# Design review: a nanobody against a DUF3703 domain-containing protein

Target, a DUF3703 domain-containing protein: MITSTAKPLTRTIVAPLLRDQYRLFRESSRTGDEAAAWRALEWEHILSQPYMGAHLASHWHMFRYAIELGDSREAAGQVVRFLLVPLGSLTGRLPAGNNGRARVSAFDPMPMPEGLAVLIEAARSAAERDA

Starting nanobody, numbered sequentially along the chain: QVQLQESGGGLVQAGGSLRLSCAASGRTFNIELMGWFRQAPGKEREFVATILWISGKTYYTDSVKGRFTISRDNAKNTVYLQMNSLKPDDTAVYYCAAYVYRPPGSSPNDPTSYWGQGTQVTVSS

All structures and binding effects here are computed, and none has been tested experimentally.

## L to G at position 52, Y to F at position 59

With G52 and F59, the binder likely ranks far below the incumbent, which is the starting design. In the incumbent's CDR2, L52 rests against target L119, and Y59 covers L119, A122 and A123 on the same helix. The mutant cannot be placed reliably on the target. Glycine removes a hydrophobic side chain and phenylalanine removes a hydroxyl, and either loss could matter.

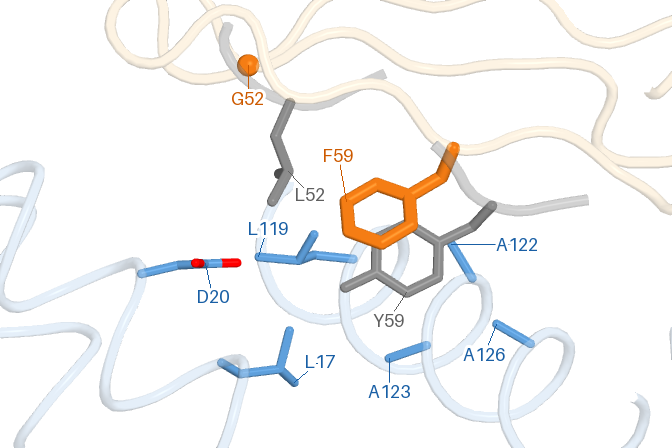
L to G at position 52 and Y to F at position 59, with old side chains gray, new ones orange, and target residues including L119, A122 and A123 blue. Throughout, dashed lines are the polar contacts of just the one model drawn; some don't hold up in repeat predictions, and the text doesn't count them.

## T to K at position 112

For the K112 mutant, predicted affinity falls sharply relative to the incumbent. T112 in CDR3 hydrogen-bonds to target E114. Lysine might seem a natural partner for glutamate, but no dependable binding pose emerges, suggesting that a short hydroxyl side chain fits here better than a long, charged one.

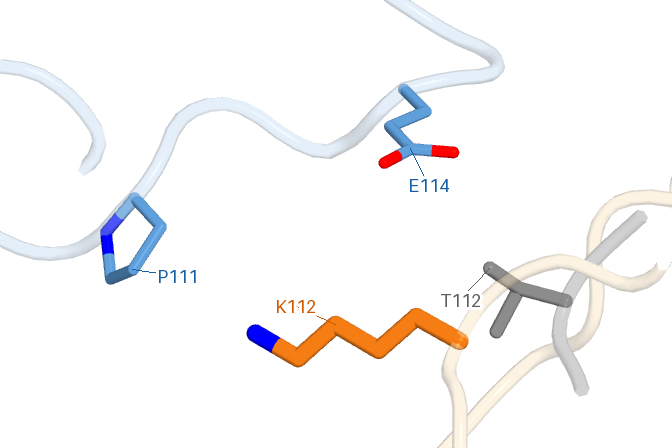
T to K at position 112, beside target P111 and E114.

## E to T at position 32, Y to T at position 99, T to P at position 112

This mutant's interface is expected to bind far worse. Binder E32 lies against target R39 and W43, forming a salt bridge with the arginine, while binder Y99 covers target E114, G115 and V118. The new contacts are uncertain, but threonine cannot cover as much as a ring, and proline lacks the hydroxyl that T112 offers E114.

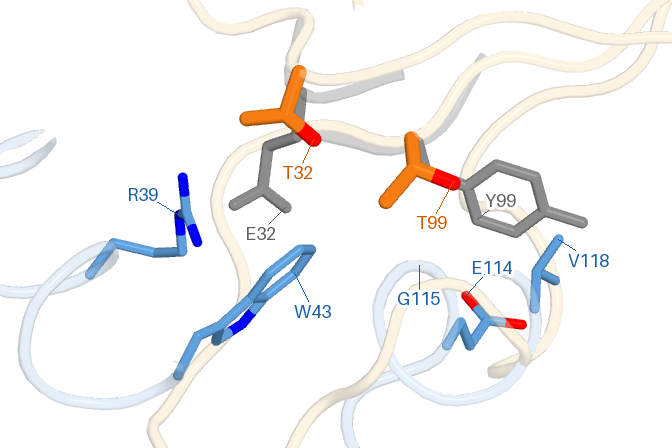
Y to T at position 99 and E to T at position 32, overlaid on the incumbent's pose near target R39, W43, E114 and V118.

## Y to H at position 99, Y to W at position 101, S to G at position 113

Predicted engagement of the target wanes greatly with these changes. In the incumbent's CDR3, Y99 covers the helix around target G115, Y101 meets target A35, A36 and R39, and S113 hydrogen-bonds to target E114 through backbone and side chain. The mutant alters all these sites and has no settled pose, so no single change can be blamed.

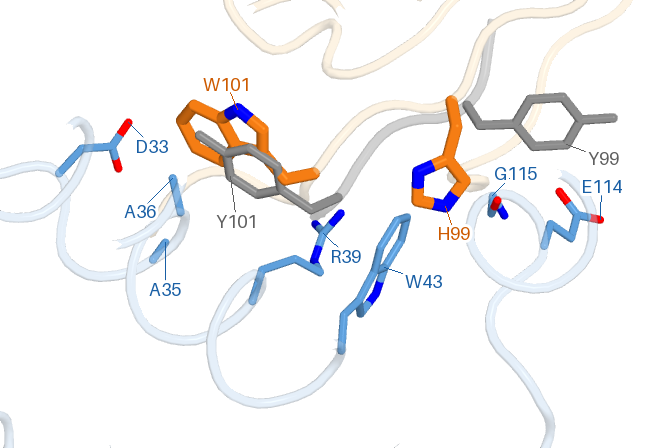
Y to H at position 99 and Y to W at position 101, near target A35, R39, E114 and G115.

## E to Y at position 32, K to H at position 57, S to N at position 113

With Y32, H57 and N113, the binder likely ranks below the incumbent. Binder K57 only grazes target D20 at this stage, whereas E32 sits against target R39 and W43, and S113 bonds to target E114. Larger side chains may crowd those closer contacts, though the mutant's placement is too uncertain to tell.

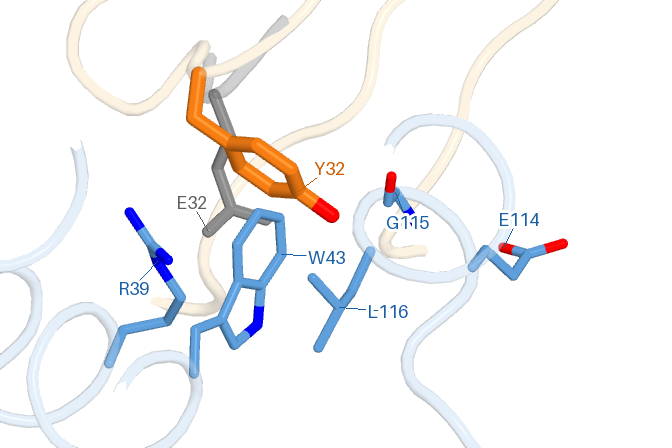
E to Y at position 32, overlaid on the incumbent's pose near target R39 and W43.

## L to Y at position 52, P to W at position 104

For this mutant, computed affinity falls steeply. Binder L52 touches target L119, and binder P104 touches target A35. Both become large aromatics, and no reliable complex results. Excess bulk at either site is a plausible cause.

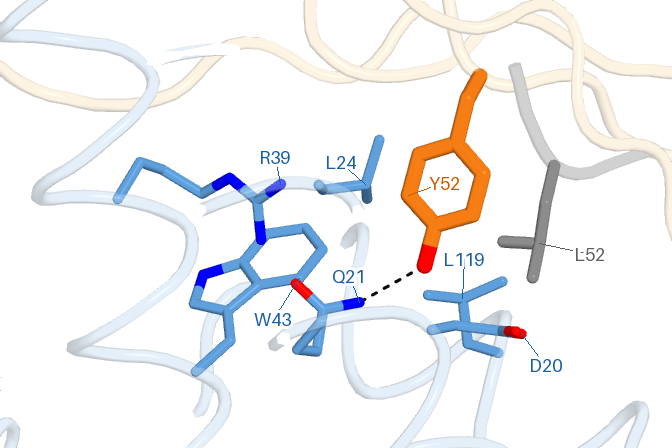
L to Y at position 52, among target D20, L24, W43 and L119.

## S to N at position 55

The N55 mutant is predicted to bind about as well as the incumbent, and the change is not kept. S55 in CDR2 just brushes target R23, and asparagine makes no lasting contact. Exchanging these neutral polar residues appears to gain and cost little.

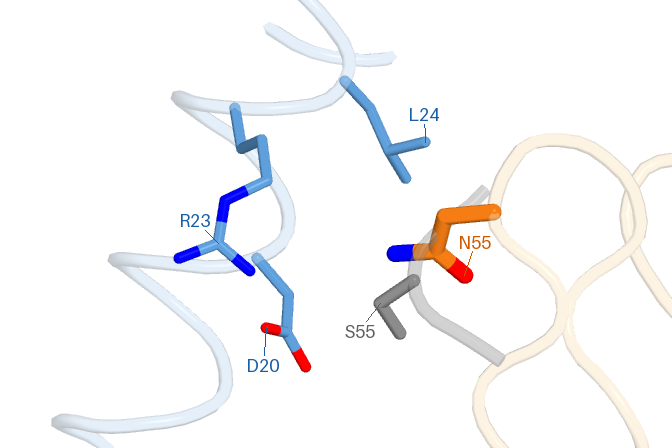
S to N at position 55, near target D20, R23 and L24.

## Y to D at position 59

Modelled engagement by the D59 mutant wanes sharply. The binder loses the ring that covers target L119, A122 and A123, and its position becomes uncertain. A short, charged side chain probably suits this nonpolar surface poorly, since it is costly to remove from water.

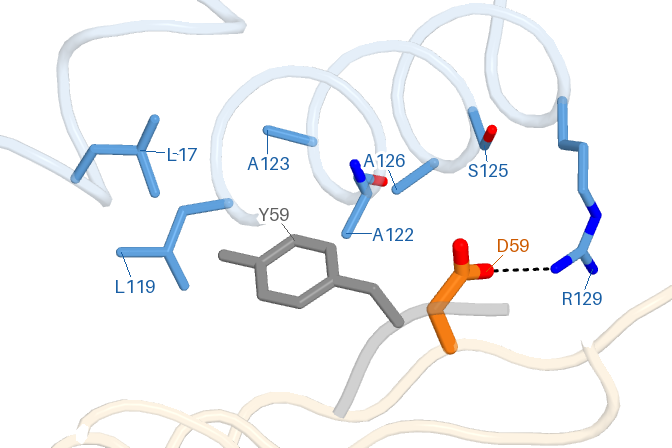
Y to D at position 59, near target L119, A122 and A123.

## L to I at position 33, I to V at position 54, S to R at position 113

With I33, V54 and R113, the binder likely ranks below the incumbent. Binder L33 contacts target G115, I54 contacts target L24, and S113 bonds to target E114. Without a trustworthy pose, altered branching at 33, shorter reach at 54 and added bulk at 113 all remain possible causes.

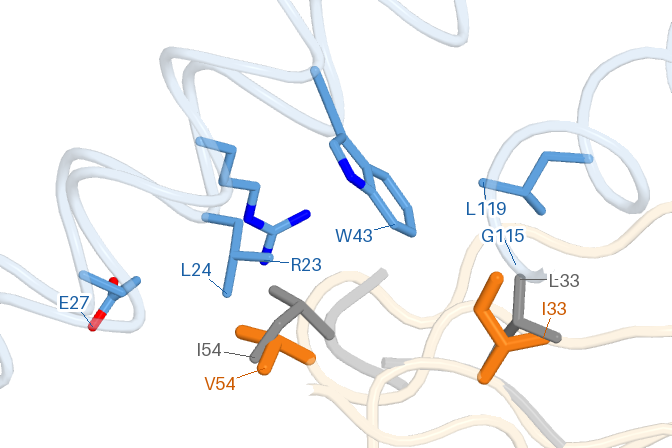
L to I at position 33 and I to V at position 54, near target L24, W43 and G115.

## E to V at position 32, Y to L at position 99, S to Y at position 113

Expected affinity falls far below the incumbent's for this mutant. The changes affect binder E32 against target R39 and W43, as well as Y99 and S113 around target E114. The new arrangement is unresolved. Losing the flat ring at 99 or replacing the small serine may disturb the grip of CDR3.

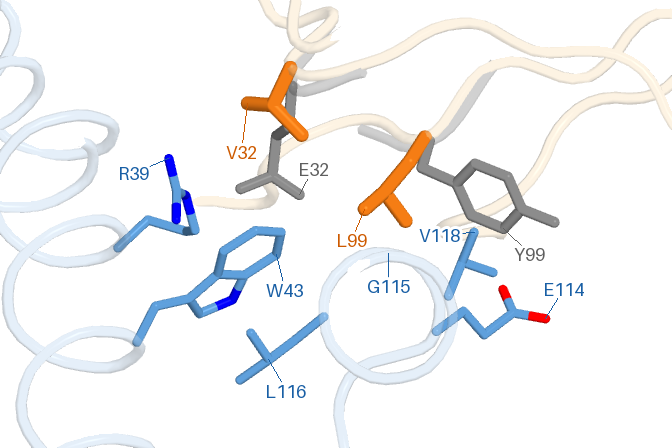
Y to L at position 99 and E to V at position 32, overlaid on the incumbent's pose near target R39, W43, E114 and V118.

## S to D at position 55, Y to F at position 99

This mutant's interface is predicted to bind better, and it becomes the incumbent. Binder D55 forms a salt bridge with target R23, which serine hardly reached, and leans on target L24. Binder F99 retains the contacts with target E114, G115 and V118, so the hydroxyl seems dispensable.

Elsewhere, binder Y101 gains packing and a hydrogen bond with target E42, while binder E32 loses its salt bridge to R39 and binder P104 leaves A35. The new charge pair is an attractive explanation, given that neutral asparagine at 55 makes little difference, but neither change is tested alone.

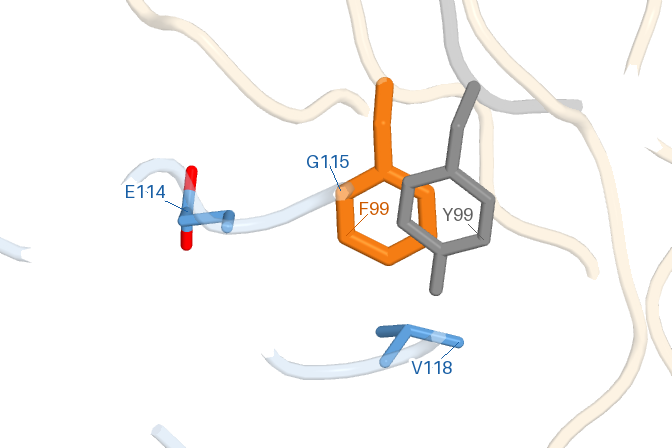
Y to F at position 99, beside target E114, G115 and V118.

## P to V at position 104

Predicted engagement intensifies with V104, and the change is carried forward. Binder P104 by now rests on R101 in a target loop, and valine reaches both R101 and R103. Its branched side chain may fit against the nonpolar stems of these arginines, and releasing proline's backbone constraint may also help.

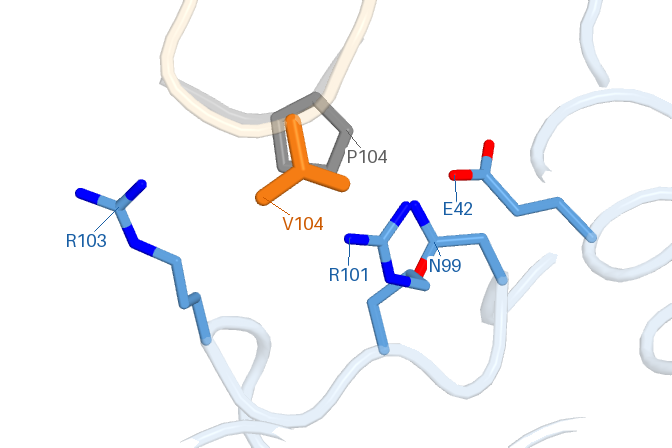
P to V at position 104, near target N99, R101 and R103.

## K to Y at position 57

With Y57, the binder likely ranks far below the incumbent. In the current complex, binder K57 forms a salt bridge with target D20, whereas tyrosine only skims D20 and R23. Binder L33, D55 and Y101 also lose, respectively, contact with target V118, contact with L24 and the hydrogen bond to E42. A restored salt bridge from binder E32 to R39 and added packing on target L119 apparently cannot compensate.

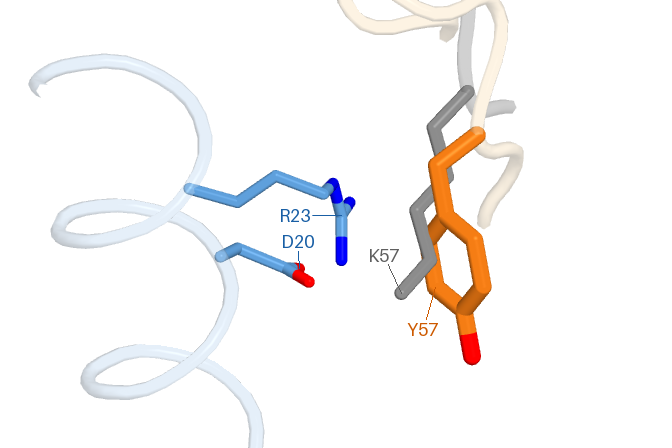
K to Y at position 57, beside target D20 and R23.

## F to D at position 29, E to V at position 32, G to D at position 56

For this mutant, computed affinity stays roughly level, and the incumbent stands. Binder positions 29 and 56 make no persistent target contact before or after. V32 lies against target R39 and W43 as glutamate does, suggesting that this site needs no charge. Binder Y59 gains a hydrogen bond to target D20 without evident net benefit.

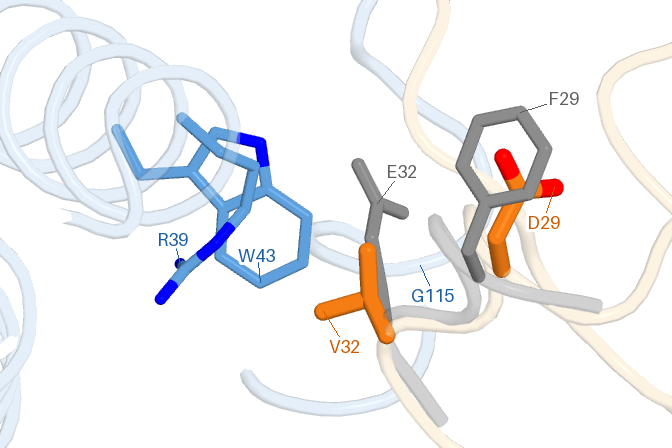
E to V at position 32 and F to D at position 29, with target R39, W43 and G115.

## E to V at position 32, I to L at position 54, S to N at position 107

This mutant is expected to bind better, and all three changes enter the incumbent. Binder V32 keeps the contacts with target R39 and W43, L54 stays against target L24, and position 107 has no stable target contact in either form. Leucine may fit L24 more closely, but the unchanged contacts do not explain the gain.

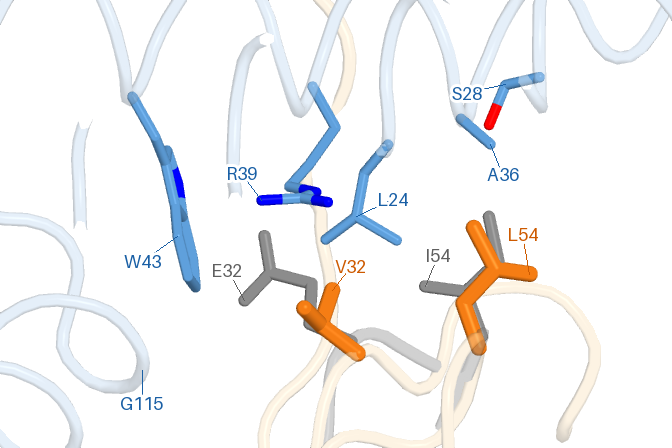
E to V at position 32 and I to L at position 54, near target L24, S28, R39 and W43.

## V to Q at position 32, D to F at position 55, Y to E at position 101

Modelled engagement wanes severely with these changes. Binder Q32 hydrogen-bonds to target R39 but leaves W43. F55 lies across target D20, R23 and L24 without the salt bridge. Binder E101 still touches R39, but loses target A35 and puts a negative charge near target E42, where tyrosine made a hydrogen bond. Binder V104 also leaves target R101 and R103. Together these losses probably outweigh the new bonds, including one from binder Y59 to target D20.

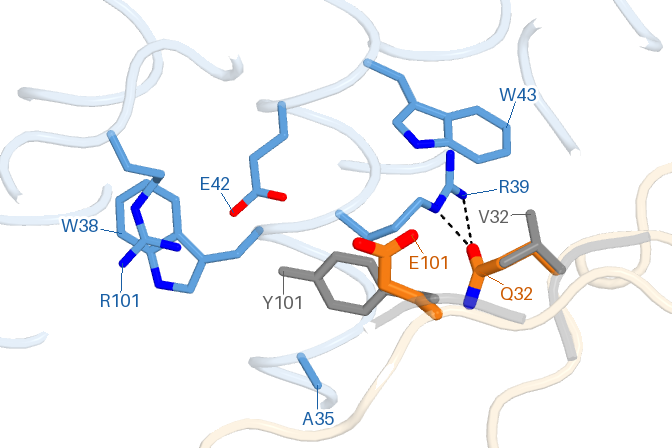
Y to E at position 101 and V to Q at position 32, near target A35, R39, E42 and W43.

## L to M at position 52, F to K at position 99

With M52 and K99, the binder likely ranks far below the incumbent. Binder L52 now makes only glancing contact with target L24 and L119, while F99 covers target E114, G115 and V118. Replacing that ring with a flexible, charged chain is the likelier cause, though the changes are not separated and the mutant lacks a credible pose.

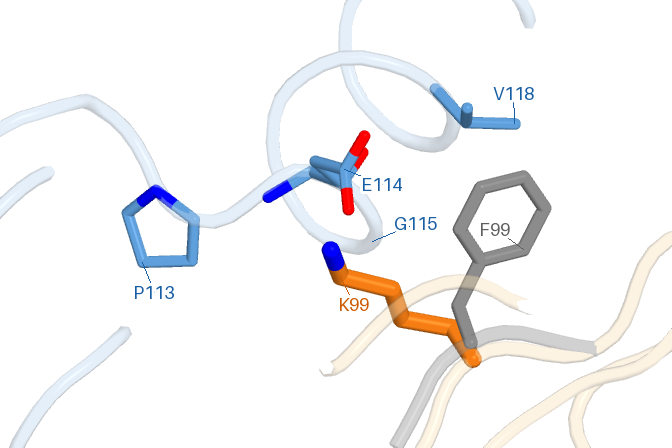
F to K at position 99, overlaid on the incumbent's pose near target E114, G115 and V118.

## F to N at position 99

For the N99 mutant, predicted affinity falls sharply. Asparagine keeps contact with target G115 but loses E114 and V118. Because glycine has no side chain, it leaves a shallow patch on the helix, and this single change suggests that a broad ring is needed to span it.

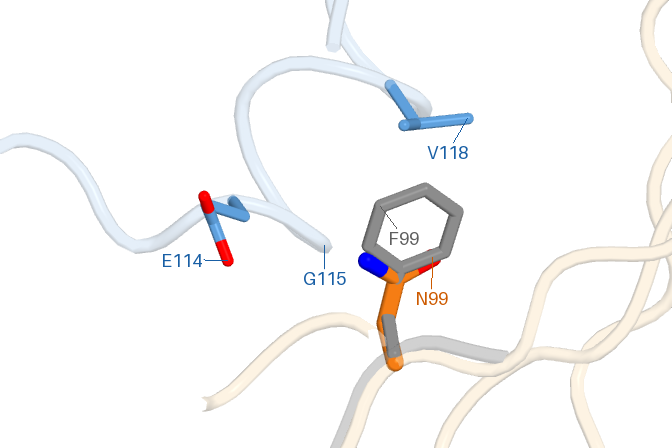
F to N at position 99, beside target E114, G115 and V118.

## The final design

The best design carries E to V at position 32, I to L at position 54, S to D at position 55, Y to F at position 99, P to V at position 104 and S to N at position 107. It is predicted to bind far better than the starting nanobody, with a confidently modelled interface.

Final sequence: QVQLQESGGGLVQAGGSLRLSCAASGRTFNIVLMGWFRQAPGKEREFVATILWLDGKTYYTDSVKGRFTISRDNAKNTVYLQMNSLKPDDTAVYYCAAFVYRPVGSNPNDPTSYWGQGTQVTVSS

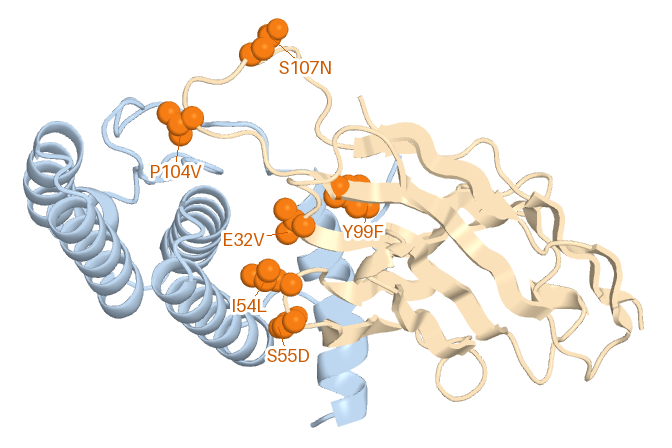
The final complex, with the target pale blue, the binder pale orange and side chains that differ from the start as orange spheres.

## What this target wants from a binder

Along the target helix from E114 to A123, the predictions favor aromatic cover from binder F99 and Y59, with small hydroxyl residues at 112 and 113 bonding to E114. Binder L33, F37 and F47 also meet target V118, although the two framework phenylalanines are never varied.

At target D20 and R23, they favor complementary charges from binder K57 and D55, with L54 against neighboring target L24. Binder V32 suits target R39 and W43, Y101 supplies a ring and a hydrogen bond at target E42, and V104 fits target R101 and R103. Support for V32, L54, D55, Y101 and S113 comes from contacts and combined changes, so it is less direct.

The predictions argue most clearly against small polar or charged replacements for the rings at 59 and 99, tyrosine in place of K57, and lysine at 112. Mutants with an acid at 101 or large aromatics at 52 and 104 also fare poorly, though those changes are never isolated.